Engineer: The target is SH3 domain-binding glutamic acid-rich-like protein from Coccinellidae: MVVKVYVSEVSGSNEIRERQSIVLLALKSKKIDYEVIDITVDDKAKQFMQNNAIKFGGTSFNSHPVYPLPPQIFNEEEYCGDFGAFEVANENNLLPDFLKL

The starting nanobody, numbered sequentially like the target, is: QVQLQESGGGLVQAGGSLRLSCAVSGSRALFIQADWYRQAPGKQRELVASLSSTSITEYADSVKGRFTITRDNAKNTVYLQMNSLKPEDTAVYYCHAVVLELRGRPKYDEYWGQGTQVTVSS

Predicted starting complex, target first:
Amino acid sequence: MVVKVYVSEVSGSNEIRERQSIVLLALKSKKIDYEVIDITVDDKAKQFMQNNAIKFGGTSFNSHPVYPLPPQIFNEEEYCGDFGAFEVANENNLLPDFLKL
Amino acid sequence: QVQLQESGGGLVQAGGSLRLSCAVSGSRALFIQADWYRQAPGKQRELVASLSSTSITEYADSVKGRFTITRDNAKNTVYLQMNSLKPEDTAVYYCHAVVLELRGRPKYDEYWGQGTQVTVSS
């Protein structure tokens, strides 16, 4: 089972880049194996993320996004959550459960 | 079973304040997204305040500047601070939330609280 973090490496939003960094640093610091999937260079991955993510992860300047915003976290093809759900789970020491590990 | 427990309602004079709380009962259940609704007698239930999974807040025009929705992730609790209360704020207030249940197979579900009465006298 592999945790997959869908990201946009070329994002114009500081907020999204910061969220992506926070998620990846938390996974690394907790020694959780993960794979980064960059949706800016993989249209199939972008479509998968957009079709399967449930939480859209609105930002300060895009509070109601039309499509789910990165980062989005999956275990293989099973949805785990957006940045917000990740942070709540991490703050409660429930990351393994959240990540379906 | 997951349940939402509301508290903090009551009788208050116009101009006063109340703080409503909504807590998730049951271990391994987390608030992801929460809203407050209210329903006055003879009226339809209306959205008052919302808090997205990424902490974006929105308010009905009638309460902007007076009400504030917040959450405390460590306490797994969502609040509605209601200031400068008016008689027209009198209603039953309902907590509505998207909860991530981590017991067994993790899943997202929606829940409603039972409601708490807020009565604002002149």
């Amino acid at each position: 089972m592999v945790v997959k973090v869908y990201v946009s490496e070329v994002s114009g939003s500081n907020e999204i880049r910061e969220r992506q960094s926070i998620v990846l640093l938390a996974l690394k610091s907790k020694k959780i194996d993960y794979e980064v999937i960059d949706i800016t260079v993989d249209d199939k991955a972008k479509q998968f993320m957009q079709n399967n993510a449930i939480k859209f992860g609105g930002t300060s300047f895009n509070s109601h996004p039309v499509y789910p915003l990165p980062p989005q976290i999956f275990n293989e093809e099973e949805y785990c959550g957006d940045f917000g759900a990740f942070e709540v789970a991490n703050e409660n020491n429930l990351l393994p459960d959240f990540l379906k590990l | 079973q997951v349940q939402l427990q509301e508290s903090g309602g009551g009788l208050v004079q116009a101009g006063g304040s109340l703080r409503l709380s909504c807590a998730v009962s049951g271990s391994r259940a987390l608030f992801i997204q929460a809203d407050w609704y209210r329903q006055a007698p003879g009226k339809q239930r209306e959205l008052v305040a919302s808090l997205s999974s990424t902490s974006i807040t929105e308010y009905a025009d009638s309460v902007k500047g007076r009400f504030t929705i917040t959450r405390d992730n460590a306490k797994n609790t969502v609040y509605l601070q209601m200031n400068s209360l008016k008689p027209e704020d009198t209603a039953v207030y309902y907590c509505h939330a998207v909860v991530l249940e981590l017991r067994g197979r993790p899943k997202y579900d929606e829940y409603w609280g039972q409601g708490t009465q807020v009565t604002v006298s002149s």

Analyst: All structures and binding changes here are computed predictions, not measurements.

Engineer: Weaker or stronger: the binder with p.Leu30Val + p.Ile56Thr + p.Pro106His + p.Tyr108Gln?

Analyst: Far weaker, by prediction, with no reliable pose. In the starting binder, CDR1's Leu30 rests on target Val88, Ala89, Asn92 and Leu94, and CDR2's Ile56 on a target loop. CDR3's Pro106 meets target Lys100, while Tyr108 hydrogen-bonds to the target's Cys80 backbone. Smaller or more polar replacements probably sacrifice too much packing.

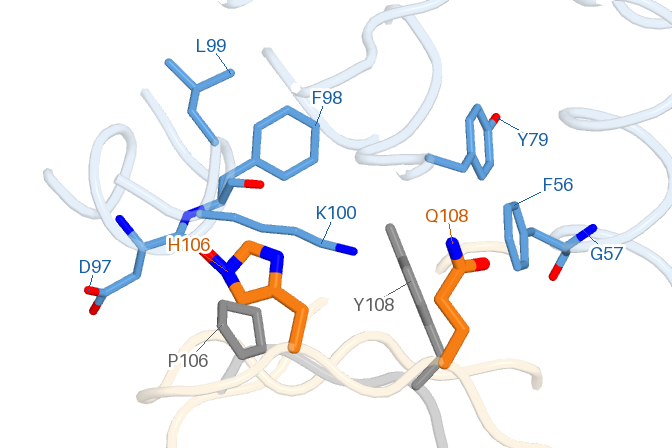
Mutations p.Tyr108Gln and p.Pro106His near target Tyr79, Phe98 and Lys100, with old side chains gray, new ones orange and target residues blue. The close-ups each come from a single predicted structure, whose polar contacts are dashed; a bond that most other predictions lack is treated as absent in the text.

Engineer: Does p.Phe31Pro + p.Glu58Asp + p.Val98Leu + p.Arg105Lys make it bind better?

Analyst: No, predicted binding stays about the same, so the parent sequence stands. Asp58 keeps the hydrogen bond to target His64, and Lys105 the salt bridge to target Glu78, as suits like-charged swaps. Positions 31 and 98 contribute little contact either way.

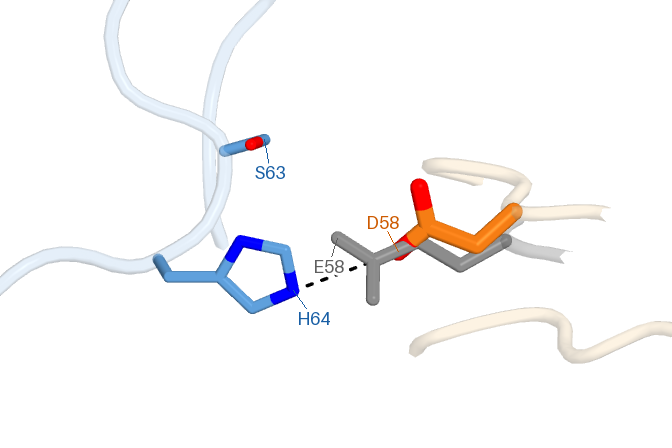
Mutation p.Glu58Asp beside target Ser63 and His64.

Engineer: What would you anticipate from p.Phe31Leu + p.Glu58Asp + p.Glu101Asp + p.Arg105Lys?

Analyst: A predicted improvement, making this the parent sequence. The contacts don't explain it: Leu31 still only grazes target Val88, Asp101 makes no lasting contact, Asp58 loses the bond to target His64, and Lys105 the bridge to target Glu78. Those polar links appear dispensable.

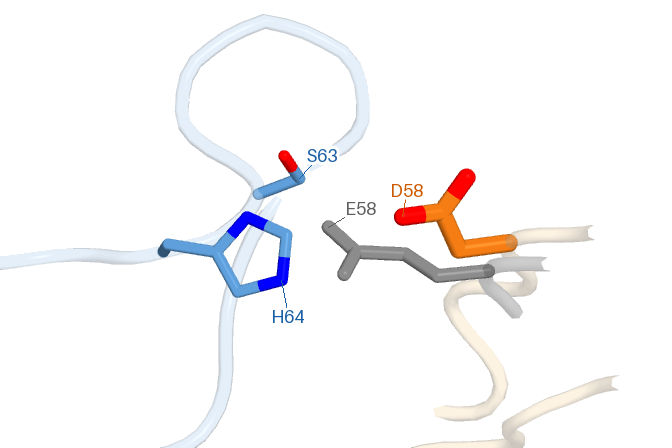
Mutation p.Glu58Asp with target Ser63 and His64.

Engineer: Is p.Leu30Phe + p.Ile56Pro + p.Leu102Met a gain-of-affinity combination?

Analyst: No, predicted affinity falls sharply. Phe30 loses target Ala89, while Pro56 keeps its neighbours and Met102 adds target Phe98. In CDR2, Ser53 loses its hydrogen bond to target Asp82, and Thr54 leaves target Arg19. The bulkier ring or the rigid proline may unseat that loop.

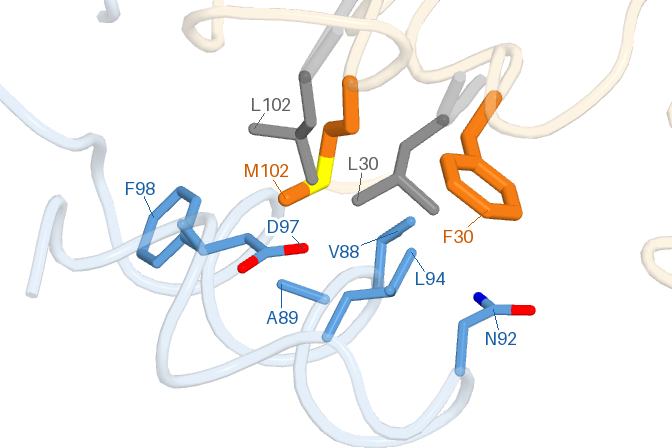
Mutations p.Leu30Phe and p.Leu102Met among target Val88, Ala89, Leu94 and Phe98.

Engineer: Does p.Leu30Val + p.Thr54Val + p.Leu100Tyr + p.Pro106Glu bind more tightly than the parent sequence?

Analyst: No, modelled binding is much weaker, without a dependable pose. The parent's Thr54 hydrogen-bonds to the target's Gly58 backbone, which valine's side chain cannot do. Its Leu100 lies against target Phe98, where tyrosine may be too bulky. Packing at 30 and 106 changes too, so the cause is unresolved.

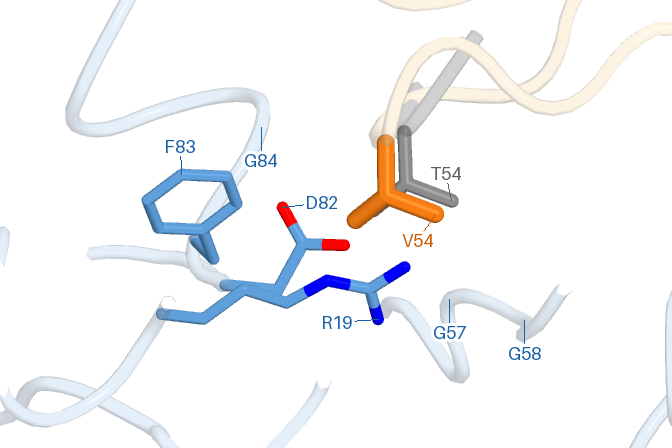
Mutation p.Thr54Val near target Arg19, Gly57 and Gly58.

Engineer: Would p.Arg28Ser + p.Leu30Met + p.Gln33Asn + p.Leu100Tyr count as affinity maturation?

Analyst: No, predicted affinity erodes badly, and the placement becomes uncertain. Serine cannot replace Arg28's salt bridge with target Asp97, and the shorter Asn33 may miss target Lys55, Gln33's hydrogen-bond partner. Two leucines that fit hydrophobic target surface also change shape.

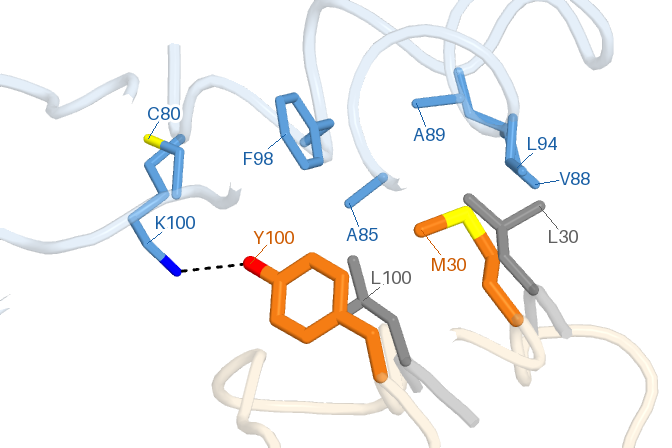
Mutations p.Leu30Met and p.Leu100Tyr near target Val88, Leu94 and Phe98.

Engineer: Stronger or weaker with p.Leu31Val + p.Ser53Asp + p.Val98Leu + p.Leu102Ile?

Analyst: Neither, by prediction, so the parent sequence stays. Asp53 trades serine's bond with target Asp82 for an unfavorable like-charge pairing, but packs against target Gly84 and bonds to the Ala85 backbone. Leu98 settles against target Lys55, and Ile102 adds target Phe98. Gains and losses may cancel.

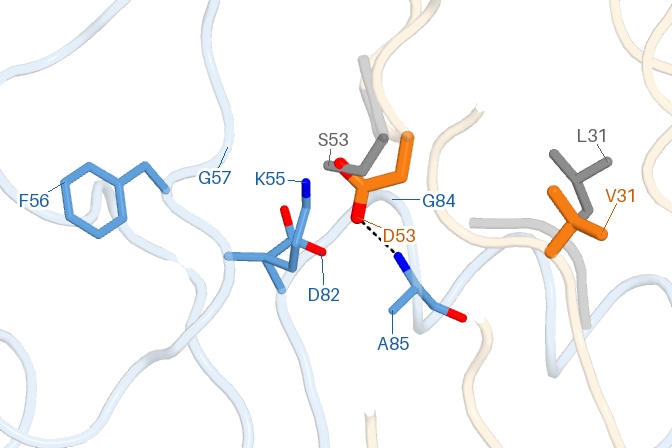
Mutations p.Ser53Asp and p.Leu31Val near target Asp82, Gly84 and Ala85.

Engineer: Does p.Thr54Phe + p.Asp58Lys + p.Leu102Lys + p.Tyr108Ser improve binding?

Analyst: No, it is predicted to bind far worse, with no trustworthy pose. Phenylalanine could crowd target Gly57 and Gly58, where Thr54 fits closely. Lysine puts charge where Leu102 covers target Leu94, and serine probably cannot span Tyr108's reach to the target's Cys80 backbone.

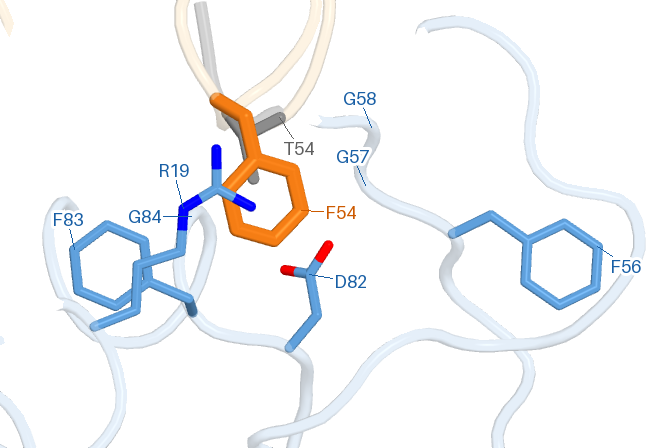
Mutation p.Thr54Phe, overlaid on the parent's pose, near target Arg19, Gly57 and Gly58.

Engineer: What do you expect from p.Leu31Asp + p.Ser53Ala + p.Asp58Leu + p.Tyr108Met?

Analyst: A steep predicted decline, with no convincing pose. Positions 31 and 58 only skim the target in the parent. The likelier costs are the missing hydroxyls: Ser53's bonds to target Asp82, and Tyr108's presumably supplies the link to target Cys80.

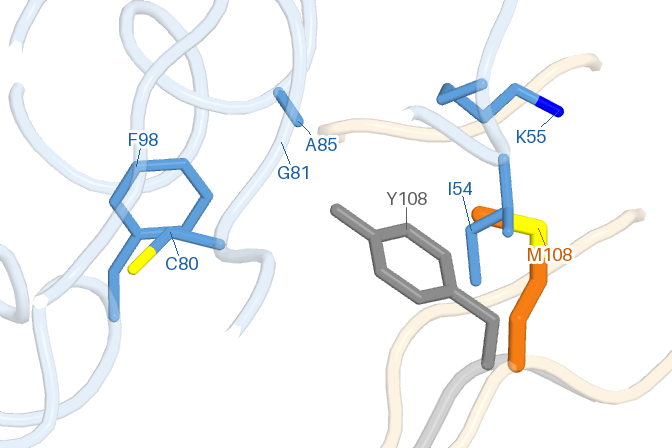
Mutation p.Tyr108Met, overlaid on the parent's pose, near target Lys55 and Cys80.

Engineer: Is there an affinity gain with p.Arg28Phe + p.Gln33Tyr + p.Ile56Gln + p.Asp58Ser?

Analyst: No, computed affinity drops. Phe28 lies against target Leu94 and Asp97 but forms no salt bridge. Tyr33 exchanges a hydrogen bond to target Lys55 for contact with target Phe56, and Gln56 loses target Ser63. The added aromatic packing apparently cannot repay those losses.

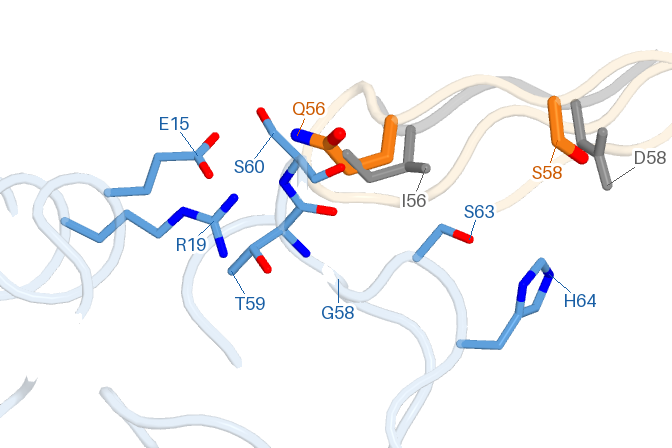
Mutations p.Ile56Gln and p.Asp58Ser beside target Gly58, Thr59, Ser63 and His64.

Engineer: Compared with the parent sequence, is p.Ser53Gly + p.Leu100Met + p.Tyr108Gly tighter?

Analyst: No, predicted binding is far weaker, and the binder shifts. Met100 still meets target Phe98, but the glycines forfeit the hydrogen bonds to target Asp82 and Cys80. Leu30 also slips off target Leu94, suggesting the removed side chains help position the whole binder.

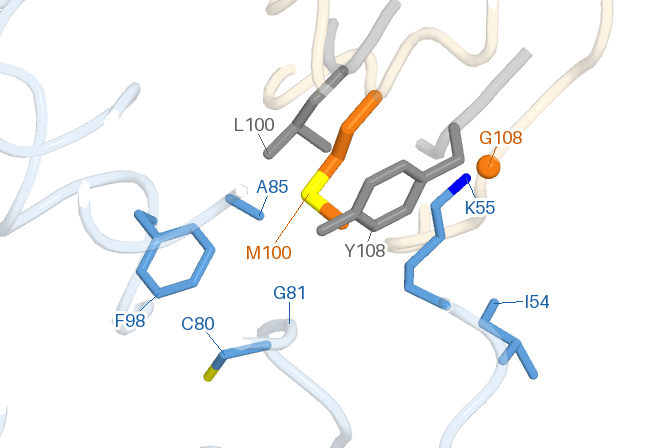
Mutations p.Tyr108Gly and p.Leu100Met near target Ile54, Cys80 and Phe98.

Engineer: Would p.Arg28His + p.Leu31Ile + p.Ile32Trp mature affinity?

Analyst: No, modelled affinity erodes. His28 replaces the salt bridge to target Asp97 with a hydrogen bond and packing. Trp32 keeps isoleucine's contact with target Ala85 and adds Lys55 and a bond to Asp82. However, binder Ile56 loses target Gly58 and Ser63, and framework Asn73 its bond to target Glu91. Local bulk may cost fit elsewhere.

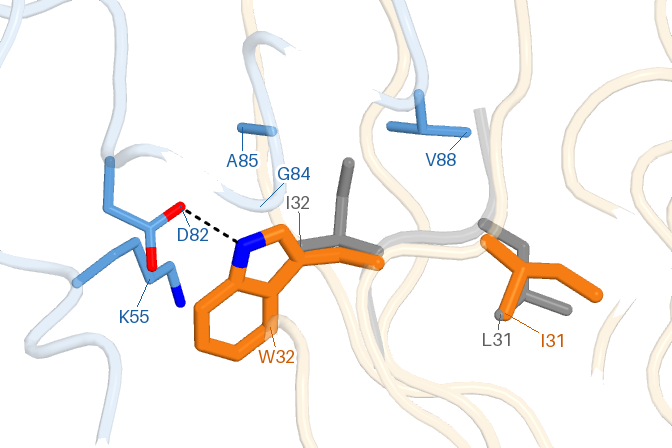
Mutations p.Ile32Trp and p.Leu31Ile near target Lys55, Asp82, Ala85 and Val88.

Engineer: Weaker or stronger: p.Ser53Gly + p.Leu100Thr + p.Leu102Tyr + p.Pro106Tyr?

Analyst: Much weaker, by prediction, and no pose is credible. The parent's CDR3 covers target Phe98, Leu94 and Lys100 with two leucines and a proline. A small polar threonine and two large rings probably fit poorly, while Gly53 cannot reproduce serine's bond to target Asp82.

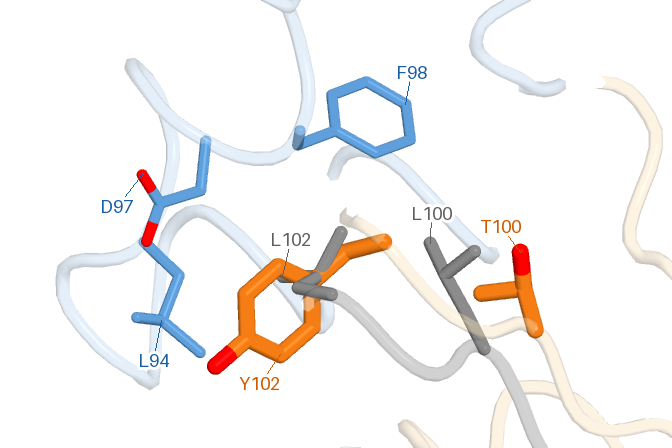
Mutations p.Leu102Tyr and p.Leu100Thr beside target Leu94, Asp97 and Phe98.

Engineer: Does binding go up with p.Arg28Tyr + p.Ile32Leu + p.Ser53Ile?

Analyst: No, predicted binding falls a long way, leaving the pose uncertain. Tyr28 lacks the charge that complements target Asp97, and Leu32 reshapes the contact with target Ala85. Ile53 brings a branched hydrocarbon to the spot beside target Asp82, which may leave that acid buried and unpaired.

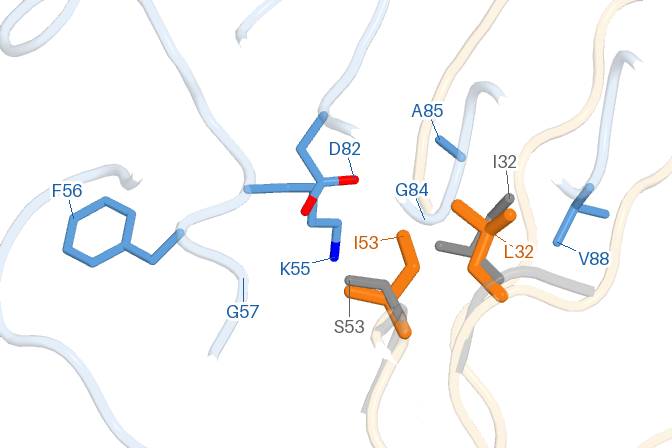
Mutations p.Ser53Ile and p.Ile32Leu near target Asp82, Gly84 and Ala85.

Engineer: What outcome would you anticipate for p.Thr57Ala + p.Val98Leu + p.Arg103Ser?

Analyst: A predicted improvement, and this becomes the parent sequence. Val98 only brushed target Lys55, whereas the longer Leu98 packs against target Phe56, as do binder Ser53 and Tyr108 now. Covering that ring plausibly helps. But Leu98 also appeared in two neutral trials, so Ala57 and Ser103 may matter despite making no lasting target contact.

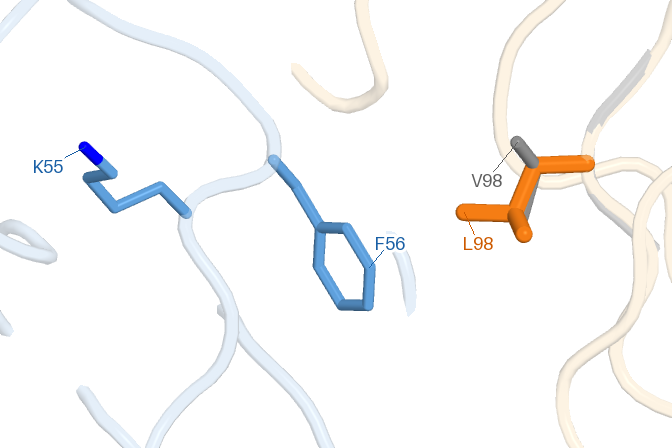
Mutation p.Val98Leu beside target Lys55 and Phe56.

Engineer: Is p.Leu31Arg + p.Ser52Thr + p.Ile56Asn + p.Leu102Met a gain in affinity?

Analyst: No, predicted affinity is reduced. Thr52 presses closer to target Gly57, and Met102 keeps leucine's partners. Asn56 gains a bond to the target's Thr59 backbone but loses Ser63. Framework Asn73 and Asn76 lose hydrogen bonds to target Glu91 and Asn92, respectively, which may outweigh the gains.

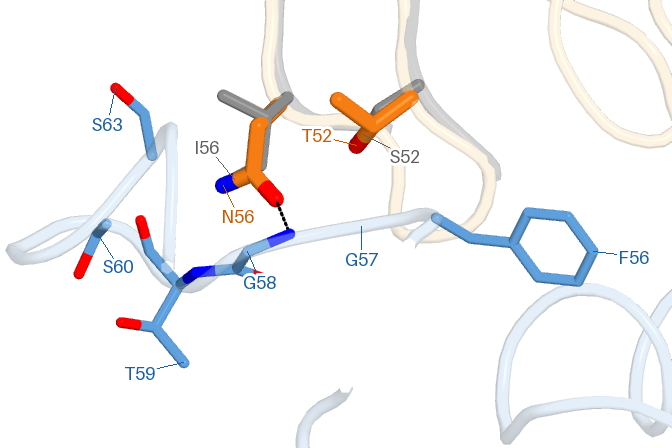
Mutations p.Ile56Asn and p.Ser52Thr along target Gly57, Gly58, Thr59 and Ser63.

Engineer: Does p.Arg28Phe + p.Asp58Asn + p.Leu102Glu + p.Pro106Glu bind more tightly than the parent sequence?

Analyst: No, computed binding is far weaker, with no reliable placement. Arg28's positive charge disappears just as Glu102 brings a negative one toward target Asp97, replacing leucine's packing on target Leu94 and Phe98. Repulsion is plausible, and Glu106 also removes proline's constraint on CDR3.

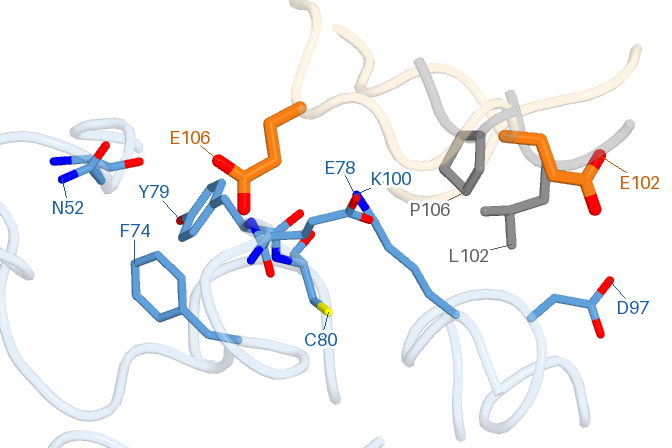
Mutations p.Pro106Glu and p.Leu102Glu, overlaid on the parent's pose, near target Glu78, Asp97 and Lys100.

Engineer: Would p.Ser27Gly + p.Ile56Arg + p.Leu98His + p.Tyr108Met be affinity-maturing?

Analyst: No, predicted affinity erodes severely. Arg56 gains a salt bridge to target Glu15 and hydrogen bonds to target Thr59 and Ser60, and His98 still meets target Phe56. Yet Met108 loses the bond to target Cys80, and binder Thr54 its bond to target Gly58. The new polar contacts apparently cannot compensate.

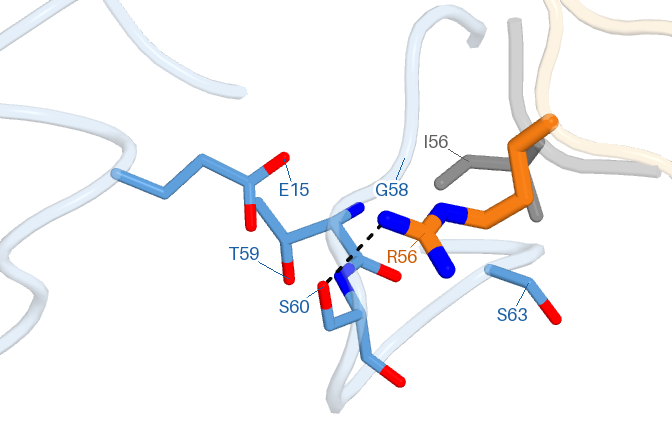
Mutation p.Ile56Arg among target Glu15, Thr59, Ser60 and Ser63.

Engineer: Stronger or weaker with p.Ile56Gln + p.Leu102Tyr + p.Pro106Gln?

Analyst: Far weaker, by prediction. Gln56 bonds to the target's Thr59 backbone but leaves Gly58 and Ser63. Gln106 bonds to target Cys80 and Lys100, while Tyr102 loses target Phe98 and binder Ser53 loses target Phe56 and Asp82. Extra hydrogen bonds again seem a poor exchange for close packing.

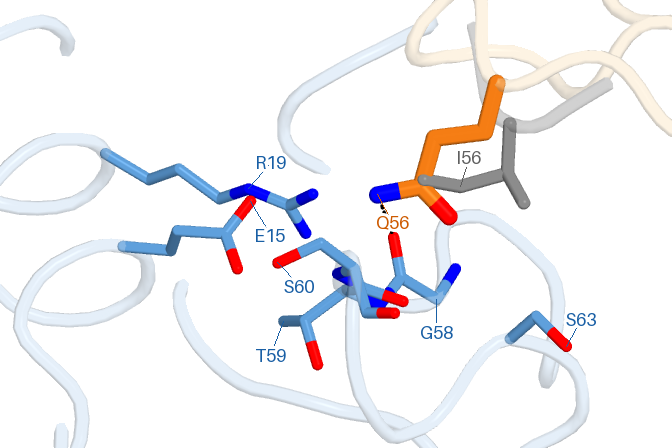
Mutation p.Ile56Gln near target Gly58, Thr59 and Ser63.

Engineer: Which design is best overall?

Analyst: The one combining p.Phe31Leu + p.Glu58Asp + p.Glu101Asp + p.Arg105Lys with p.Thr57Ala + p.Val98Leu + p.Arg103Ser. It is predicted to bind far better than the start, with a confident interface: QVQLQESGGGLVQAGGSLRLSCAVSGSRALLIQADWYRQAPGKQRELVASLSSTSIADYADSVKGRFTITRDNAKNTVYLQMNSLKPEDTAVYYCHALVLDLSGKPKYDEYWGQGTQVTVSS

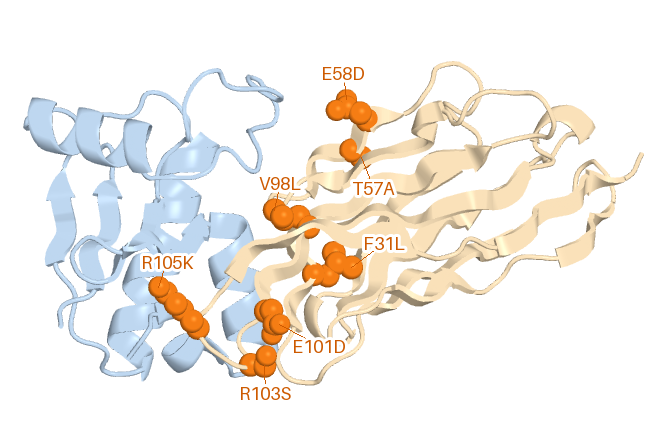
The final complex, with the target pale blue, the binder pale orange and side chains that differ from the start as orange spheres.

Engineer: What does this target want from a binder?

Analyst: The predictions favor medium-sized aliphatic side chains: binder Leu30 on helical target Val88 and Ala89, Leu100 and Leu102 around target Phe98, Leu98 on target Phe56, and Ile56 along target Gly58, Thr59 and Ser63. Binder Pro106 rests against target Lys100.

They also favor specific polar partners: binder Arg28 for target Asp97, small Ser53 and Thr54 for target Asp82 and the Gly58 backbone, Tyr108 for the target's Cys80 backbone, and framework Asn73 and Asn76 for target Glu91 and Asn92.

Since mutations came in groups, individual roles are inferences. Still, gains came from changes at the margins, while every trial replacing binder Leu30, Thr54, Leu100, Pro106 or Tyr108 fared far worse. The predictions argue against losing Arg28's charge, putting charge or aromatic bulk at binder position 102, or trading Ile56's packing for polar contacts.